Q: The target is the ATPase component of an ABC-type multidrug transport system from Thermoprotei: MDVIETEDLRKVYPNGVEALKGVSVRLSARVPCIIGRNGAGKTTLVRILSTQLRPTSGRARVLGLDVVADREALRRRICSIPQEARPMGVASPYEHVVMYLVARGWSMSEAKQAARRVLKDVGLGNFMDIATDELSGGMKRKVFLAMALAAQAELTFLDEPTAGLDPLSRLETWGAMRQLKSYILLTTHDMEEAQTLCEYLVLLDSGRVIAQGTLEELMRPLQGKVRVEGYGDISIGGMRISYMTPEEARGLISDGLKVTIRPVNLDDVFIINGIRPLSEDEGNGEA

The starting design is a 64-residue minibinder: MFFFFKHVKKGNKKELAGIFSSLLERVKKLVKKNGNEEEIKKELKKLFEEMKRFFSTVTFYFYD

Here is the predicted structure of the unmutated complex.
């Protein structure tokens, strides 16, 4: 039943960095997500779960298989698109999908047929024979999604799949991701992506699971509340923050306080757990 | 040559090698127009490194 299980999963790299500090999760949703800032341990966790990296200690099972002992069998049932995936620039999208499927054990004939189909499905039908170096970053991402779609894996790992894309390319990538029929483990540090795509969320910070649940479950402590900026006991980057009902917030304004009232979102779950929000320090100096 | 394909079925290794050969020839033709042998070697090395990166990062999980 659980697609992904970990028990006290730890990873210490040779340079002494402890990337995972005892991660325990049981994930059964079709689209579970690992959410956290860069450096939280998301990529390390995905690499272990997708058999690219051994844990230091603890256990991990994917599709009921141990990621170390059963890695050969597991690799045949999964597909992983890492954040740093880069194409062979001289090769076309068609050649990428064909090579990928042949490497996975498909006949050349089947691979060619599937490649044409999936490239049309992701909107690359007119570009399937063009050198991939000539494609935009968003179109390059669609090549990898076409590979995942063609693979028909039981579980697909997508590590930061829209990082660095302009808004239009991001929406197109989300559209292509929705065509995947497999289970999907998605990692992201983007609040909108998480709220849009994720059915179960694991909030990861500094190698530890901070909270987990559906969006509704994680937001429950904030239900019926708004974020008040300019007042309160919580301090983030010099900004005072508190959470209260809209009626209480209006009372502050009536009392003459200068505050900003904002709707709550996933960043507020990080804040109430004493963790820096996903959006903190992104693109902003203290001005 | 076949280190990238260690876990690939034997017959499929030949098919992949054929595709890579066509890519190598494509690079040679593109560079030969205006390049010398040193430029050809440089671009072939680039393709080799891209191929290595591609197969090591997408589904051919080479331990270590």
């Amino acid at each position: 039943m659980d697609v992904i299980e970990t028990e006290d999963l730890r990873k210490v790299y040779p340079n002494g960095v402890e990337a995972l500090k005892g991660v325990s999760v049981r994930l059964s949703a079709r689209v579970p997500c690992i959410i956290g800032r860069n450096g939280a341990g998301k990529t390390t966790l995905v690499r272990i779960l997708s058999t690219q990296l051994r844990p230091t200690s603890g256990r991990a099972r994917v599709l009921g298989l141990d990621v170390v002992a059963d890695r050969e069998a597991l690799r045949r049932r999964i597909c992983s698109i890492p954040q740093e995936a880069r194409p062979m620039g001289v090769a076309s999208p068609y050649e990428h999908v064909v090579m990928y499927l042949v490497a996975r054990g498909w006949s050349m004939s089947e691979a060619k047929q599937a490649a044409r189909r999936v490239l049309k499905d992701v909107g690359l039908g007119n570009f399937m024979d063009i050198a991939t170096d000539e494609l935009s970053g968003g179109m390059k991402r669609k090549v990898f999604l076409a590979m995942a779609l063609a693979a028909q894996a039981e579980l697909t790992f997508l590590d930061e799949p829209t990082a660095g894309l302009d808004p239009l390319s991001r929406l197109e990538t989300w559209g292509a991701m929705r065509q995947l029929k497999s289970y999907i483990l998605l990692t992201t540090h983007d609040m909108e992506e998480a709220q849009t795509l994720c059915e179960y969320l694991v909030l990861l910070d500094s190698g530890r699971v901070i909270a987990q649940g559906t969006l509704e479950e994680l937001m429950r402590p904030l239900q019926g509340k708004v974020r008040v900026e300019g007042y309160g006991d919580i301090s983030i980057g010099g900004m005072r923050i508190s959470y209260m009902t809209p009626e209480e917030a209006r009372g502050l304004i009536s009392d003459g306080l200068k505050v900003t009232i904002r709707p709550v979102n996933l960043d507020d779950v990080f804040i109430i757990n004493g963790i820096r929000p996903l959006s903190e320090d992104e693109g902003n100096g203290e001005a | 040559m076949f280190f990238f394909f260690k876990h690939v079925k034997k017959g499929n290794k030949k098919e992949l090698a054929g595709i890579f050969s066509s890519l190598l020839e494509r690079v040679k033709k593109l560079v030969k127009k205006n390049g010398n042998e040193e430029e050809i070697k440089k671009e072939l090395k680039k393709l080799f490194e891209e191929m290595k990166r591609f197969f090591s990062t997408v589904t051919f999980y080479f331990y270590d």

How does it sit?

A: Its first helix lies against target Val90, Met99, Val102 and Ala103, and its second against target Met88 and Tyr100. The following loop reaches target Arg75. All structures and binding effects here are computed, not measured.

Q: What happens with binder mutations leucine 16 to isoleucine and glutamate 50 to alanine?

A: Leu16 touches target Met99, Val102 and Ala103; Glu50 meets target Met88 and hydrogen-bonds to Gly89's backbone. The variant is predicted to bind worse. Ile16 trades Ala103 for Met108, and Ala50 loses the hydrogen bond; either could matter.

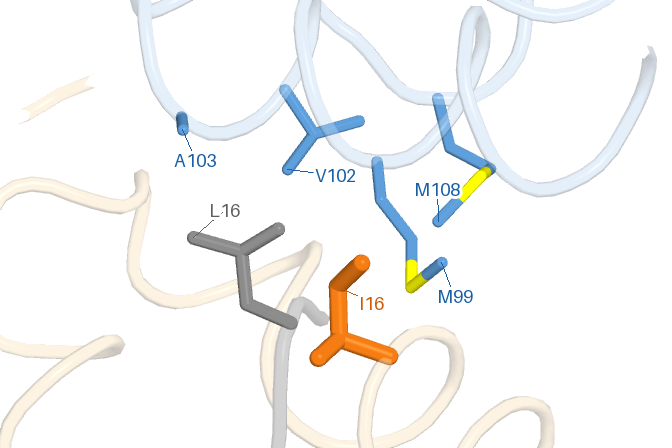
Leucine 16 to isoleucine near target Met99, Val102 and Ala103, with the old side chain gray, the new orange and target residues blue. Throughout, dashed lines are the polar contacts of just the one model drawn; the text goes by what most predictions agree on, which may be fewer bonds.

Q: Valine 8 to leucine, leucine 16 to proline, glutamate 50 to tyrosine and tyrosine 63 to tryptophan?

A: Val8, like Leu16, touches target Ala103, Glu50 holds Gly89, and Tyr63 has no stable partner. This is predicted to be strongly deleterious. No reliable placement emerges; proline may disrupt the first helix.

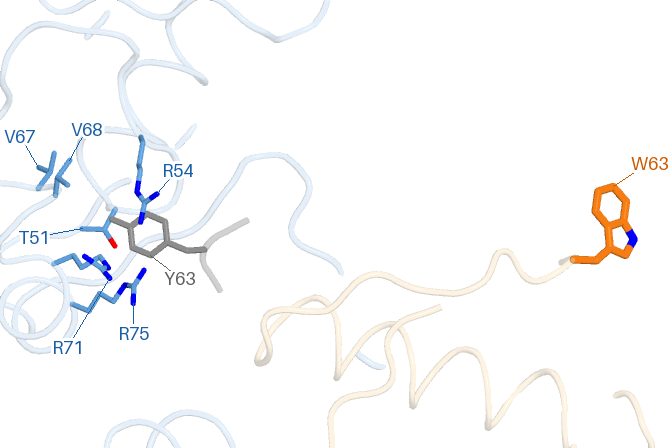
Tyrosine 63 to tryptophan, overlaid on the earlier pose, near target Arg71 and Arg75.

Q: Asparagine 12 to glycine, with leucine 16 to glutamine?

A: Asn12 hydrogen-bonds to the target backbone at Val102 and Trp106, beside Leu16's patch. Binding is predicted to be far weaker, with an uncertain pose. Glycine cannot make those side-chain bonds, and polar glutamine probably suits the greasy patch poorly.

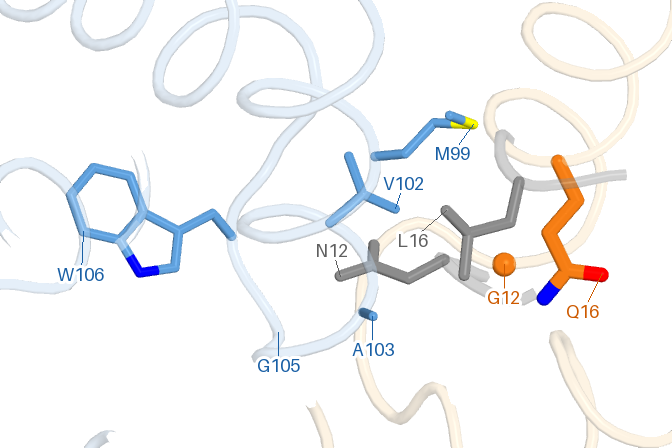
Asparagine 12 to glycine and leucine 16 to glutamine near target Val102 and Trp106.

Q: Glutamate 50 to tyrosine, with tyrosine 63 to glutamate?

A: Of these, only Glu50 steadily touches the target, at Met88 and Gly89. The pair underperforms badly in silico, without a dependable pose. Losing the Gly89 bond is plausible, though position 63 could contribute.

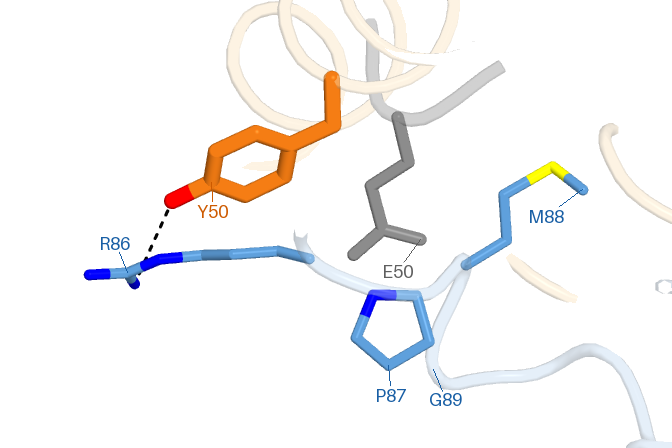
Glutamate 50 to tyrosine near target Met88 and Gly89.

Q: Leucine 16 to glutamine, with glutamate 50 to arginine?

A: Leu16 covers target Met99, Val102 and Ala103, while Glu50 meets Met88 and Gly89. The variant is predicted to bind much worse. Its placement is unresolved, perhaps because both helices lose an anchor.

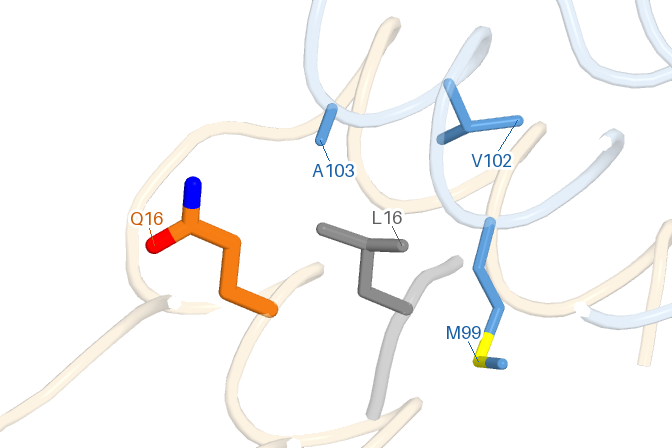
Leucine 16 to glutamine, overlaid on the earlier pose, near target Met99, Val102 and Ala103.

Q: Arginine 53 to histidine and phenylalanine 60 to leucine?

A: Arg53 rests against target Arg86, and Phe60 against Ala103. The variant is predicted to bind more tightly and becomes the current lead. His53 keeps Arg86 and hydrogen-bonds to target Glu84's backbone, while Leu60 settles against target Gln52, Arg75 and Ile78. Removing a positive charge beside Arg86 may also help.

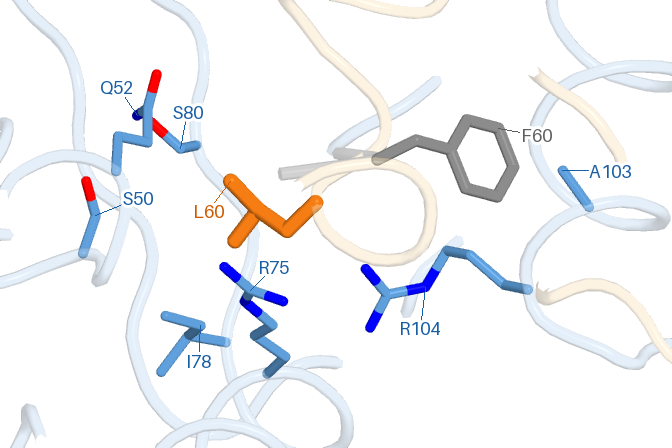
Phenylalanine 60 to leucine near target Gln52, Arg75, Ile78 and Ala103.

Q: Glutamate 15 to phenylalanine, leucine 30 to arginine, valine 58 to alanine and phenylalanine 62 to glutamate?

A: Glu15 touches target Met108, Val58 meets Tyr100, Phe144 and Met147, and Phe62 meets Ala103; Leu30 lacks a steady partner. Together these outperform the current lead in silico and are carried forward. Phe15 spreads over target Val98, Val102, Met108 and Lys112. Arg30 and Glu62 form salt bridges with target Asp133 and Arg47 respectively, and Ala58's backbone bonds to target Arg104. Broader packing and paired charges could both contribute.

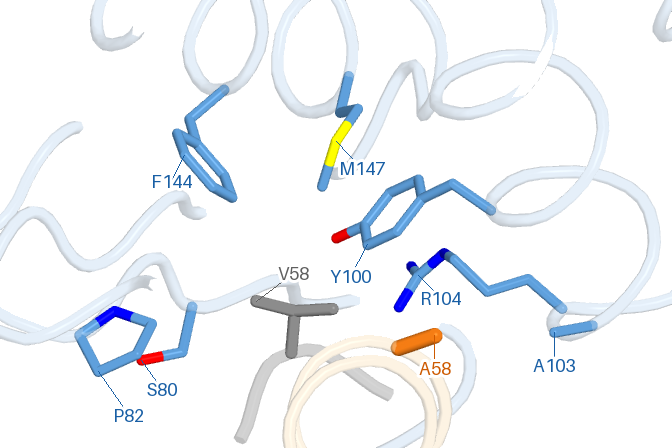
Valine 58 to alanine near target Tyr100, Arg104, Phe144 and Met147.

Q: Asparagine 12 to glutamine, arginine 26 to glutamate, phenylalanine 55 to tyrosine and glutamate 62 to alanine?

A: Asn12 bonds to the target backbone, and Phe55 touches target Met99 and Ala103. Arg26 pairs with target Glu95, Glu62 with Arg47. The set is predicted to be heavily deleterious, and no trustworthy pose results. Removing two salt bridges and putting an acid near Glu95 are likely costs.

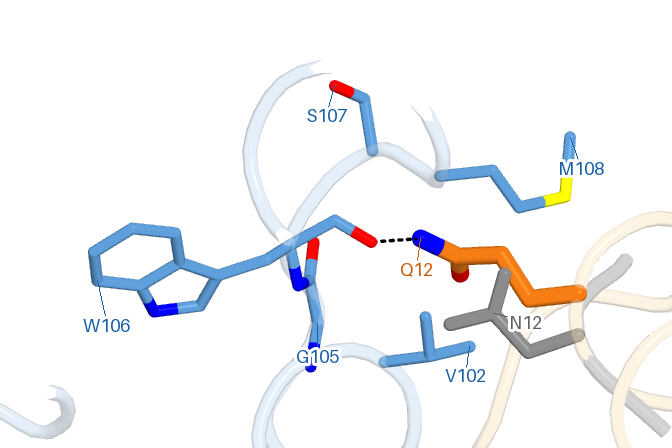
Asparagine 12 to glutamine near target Val102 and Trp106.

Q: Methionine 51 to isoleucine, alanine 58 to valine, threonine 59 to asparagine and leucine 60 to asparagine?

A: Met51 spans target Met88 and Met99, Ala58 meets Tyr100 and Arg104, Thr59 grazes the surface, and Leu60 contacts Gln52, Arg75 and Ile78. Predicted binding is weaker. Ile51 loses Met99, Val58 loses the Arg104 bond, and Asn60 keeps only Arg75, suggesting a looser fit.

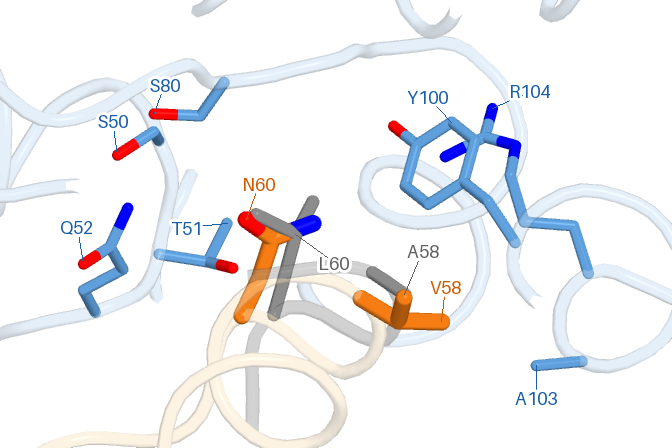
Leucine 60 to asparagine and alanine 58 to valine near target Gln52, Tyr100 and Arg104.

Q: Phenylalanine 15 to tryptophan, phenylalanine 55 to valine, alanine 58 to aspartate and tyrosine 61 to glutamate?

A: Both phenylalanines cover the target's Val98 to Ala103 stretch, Ala58 meets Tyr100 and Arg104, and Tyr61 hydrogen-bonds to target Glu72 and Arg75. The variant is predicted to bind far worse. The binder shifts, Trp15 loses target Val102, and Val55 and Glu61 disengage. Asp58's new salt bridge with Arg75 apparently cannot compensate.

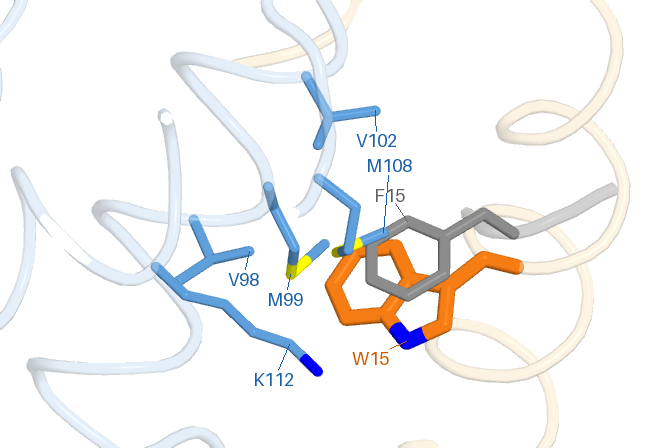
Phenylalanine 15 to tryptophan near target Val98, Val102 and Met108.

Q: Lysine 13 to arginine and threonine 57 to isoleucine?

A: Lys13 has no lasting contact, and Thr57 only brushes target Ser80, Pro82 and Tyr100. The pair is predicted to be beneficial, giving a new current lead. Ile57 nestles against target Pro82 and Ala85, while Arg13 stays unengaged. Added nonpolar packing is the likelier cause, though neither mutation is tried alone.

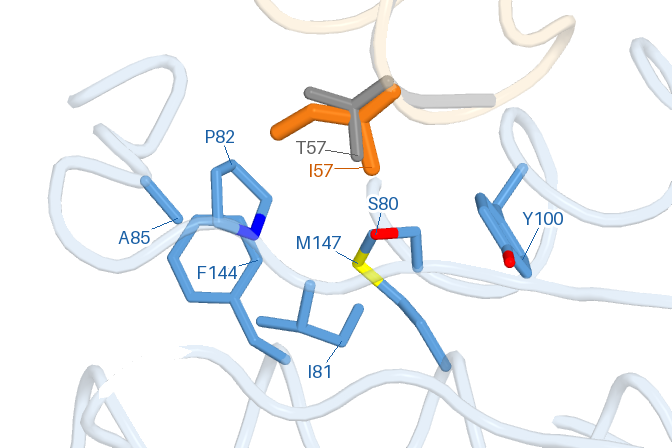
Threonine 57 to isoleucine near target Pro82 and Ala85.

Q: Methionine 51 to aspartate and glutamate 62 to aspartate?

A: Met51 lies on target Met88 and Met99, and Glu62 pairs with Arg47. This greatly underperforms in silico. Asp51 hardly reaches Met88, and the salt bridge disappears. A charge probably suits the methionines poorly, and Asp62 may be too short.

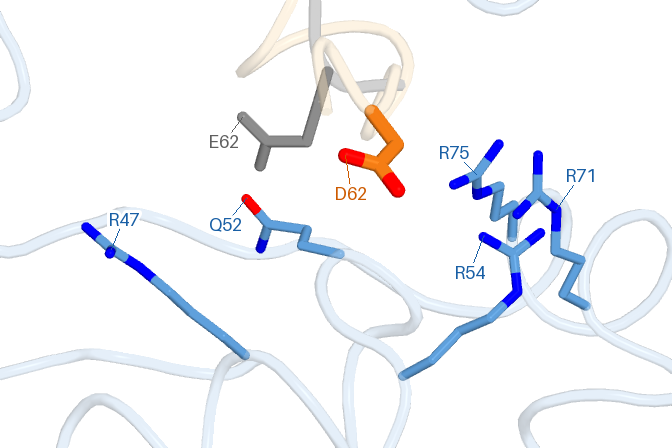
Glutamate 62 to aspartate near target Arg47, Gln52 and Arg75.

Q: Asparagine 12 to tyrosine, glutamate 50 to tyrosine, leucine 60 to asparagine and glutamate 62 to lysine?

A: Asn12 and Glu50 bond to the target backbone, Leu60 touches target Gln52, Arg75 and Ile78, and Glu62 pairs with Arg47. The variant is predicted to bind more weakly. Both tyrosines touch the target without those bonds, and Lys62 loses the salt bridge. Asn60 hydrogen-bonds to Arg75, seemingly too little in return.

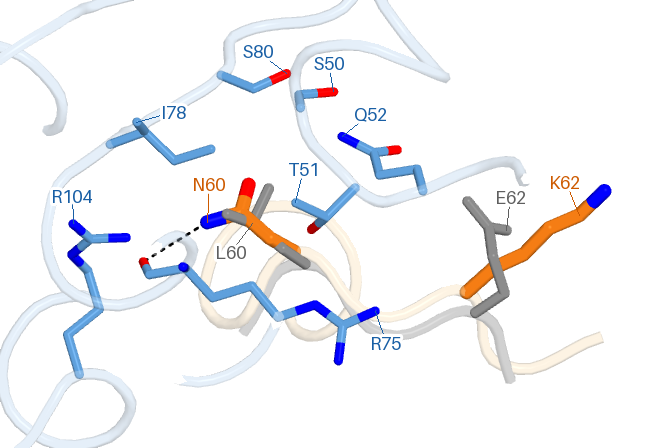
Leucine 60 to asparagine and glutamate 62 to lysine near target Gln52, Arg75 and Ile78.

Q: Leucine 47 to proline and glutamate 50 to lysine?

A: Leu47 skims target Val90, while Glu50 holds Met88 and Gly89. Predicted binding is much worse. Lys50 moves to target Arg86, which binder His53 releases. Proline may distort the second helix, compounding the lost Gly89 bond.

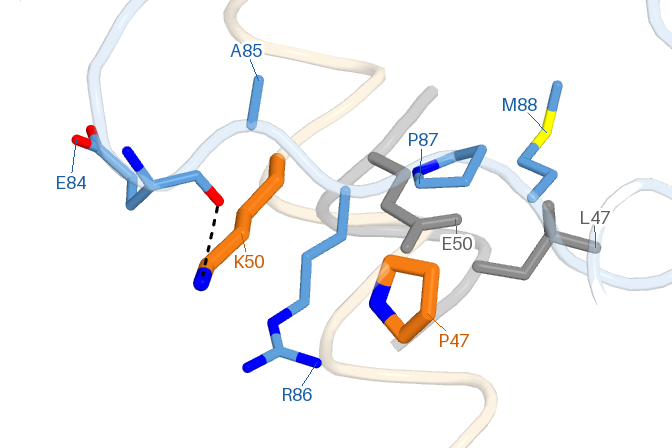
Leucine 47 to proline and glutamate 50 to lysine, with the old binder overlaid on the new pose, near target Arg86 and Met88.

Q: Which design is best overall?

A: The current lead, with Arg13, Phe15, Arg30, His53, Ile57, Ala58, Leu60 and Glu62, is predicted to bind far better than the start, through a confidently modelled interface: MFFFFKHVKKGNRKFLAGIFSSLLERVKKRVKKNGNEEEIKKELKKLFEEMKHFFSIATLYEYD

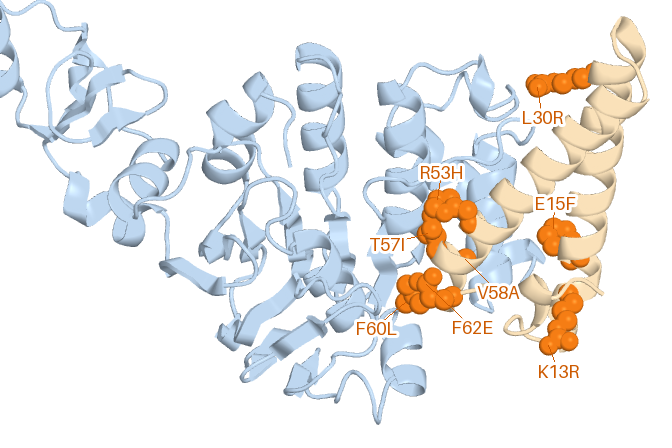
The final complex, target pale blue and binder pale orange, with side chains that differ from the start as orange spheres.

Q: What does this target want from a binder?

A: The predictions favor a hydrophobic center: binder Phe15, Leu16, Met51, Phe54 and Phe55 over target Met88, Met99, Tyr100, Val102 and Ala103. Beside it, they favor nonpolar Ile57 against target Pro82, small Ala58 by Tyr100, and Leu60 against Ile78.

Around that center, they favor hydrogen bonds from binder Asn12, Glu50 and His53 to the target backbone, and from Tyr61 to target Glu72 and Arg75. Charges are matched: binder Arg26 with target Glu95, Arg30 with Asp133, and Glu62 with Arg47.

They disfavor helical prolines, polar side chains at 16, 51 or 60, replacing Asn12 or Glu50, and shortening or reversing the paired charges. Because mutations always come in groups, each single-position preference remains an inference.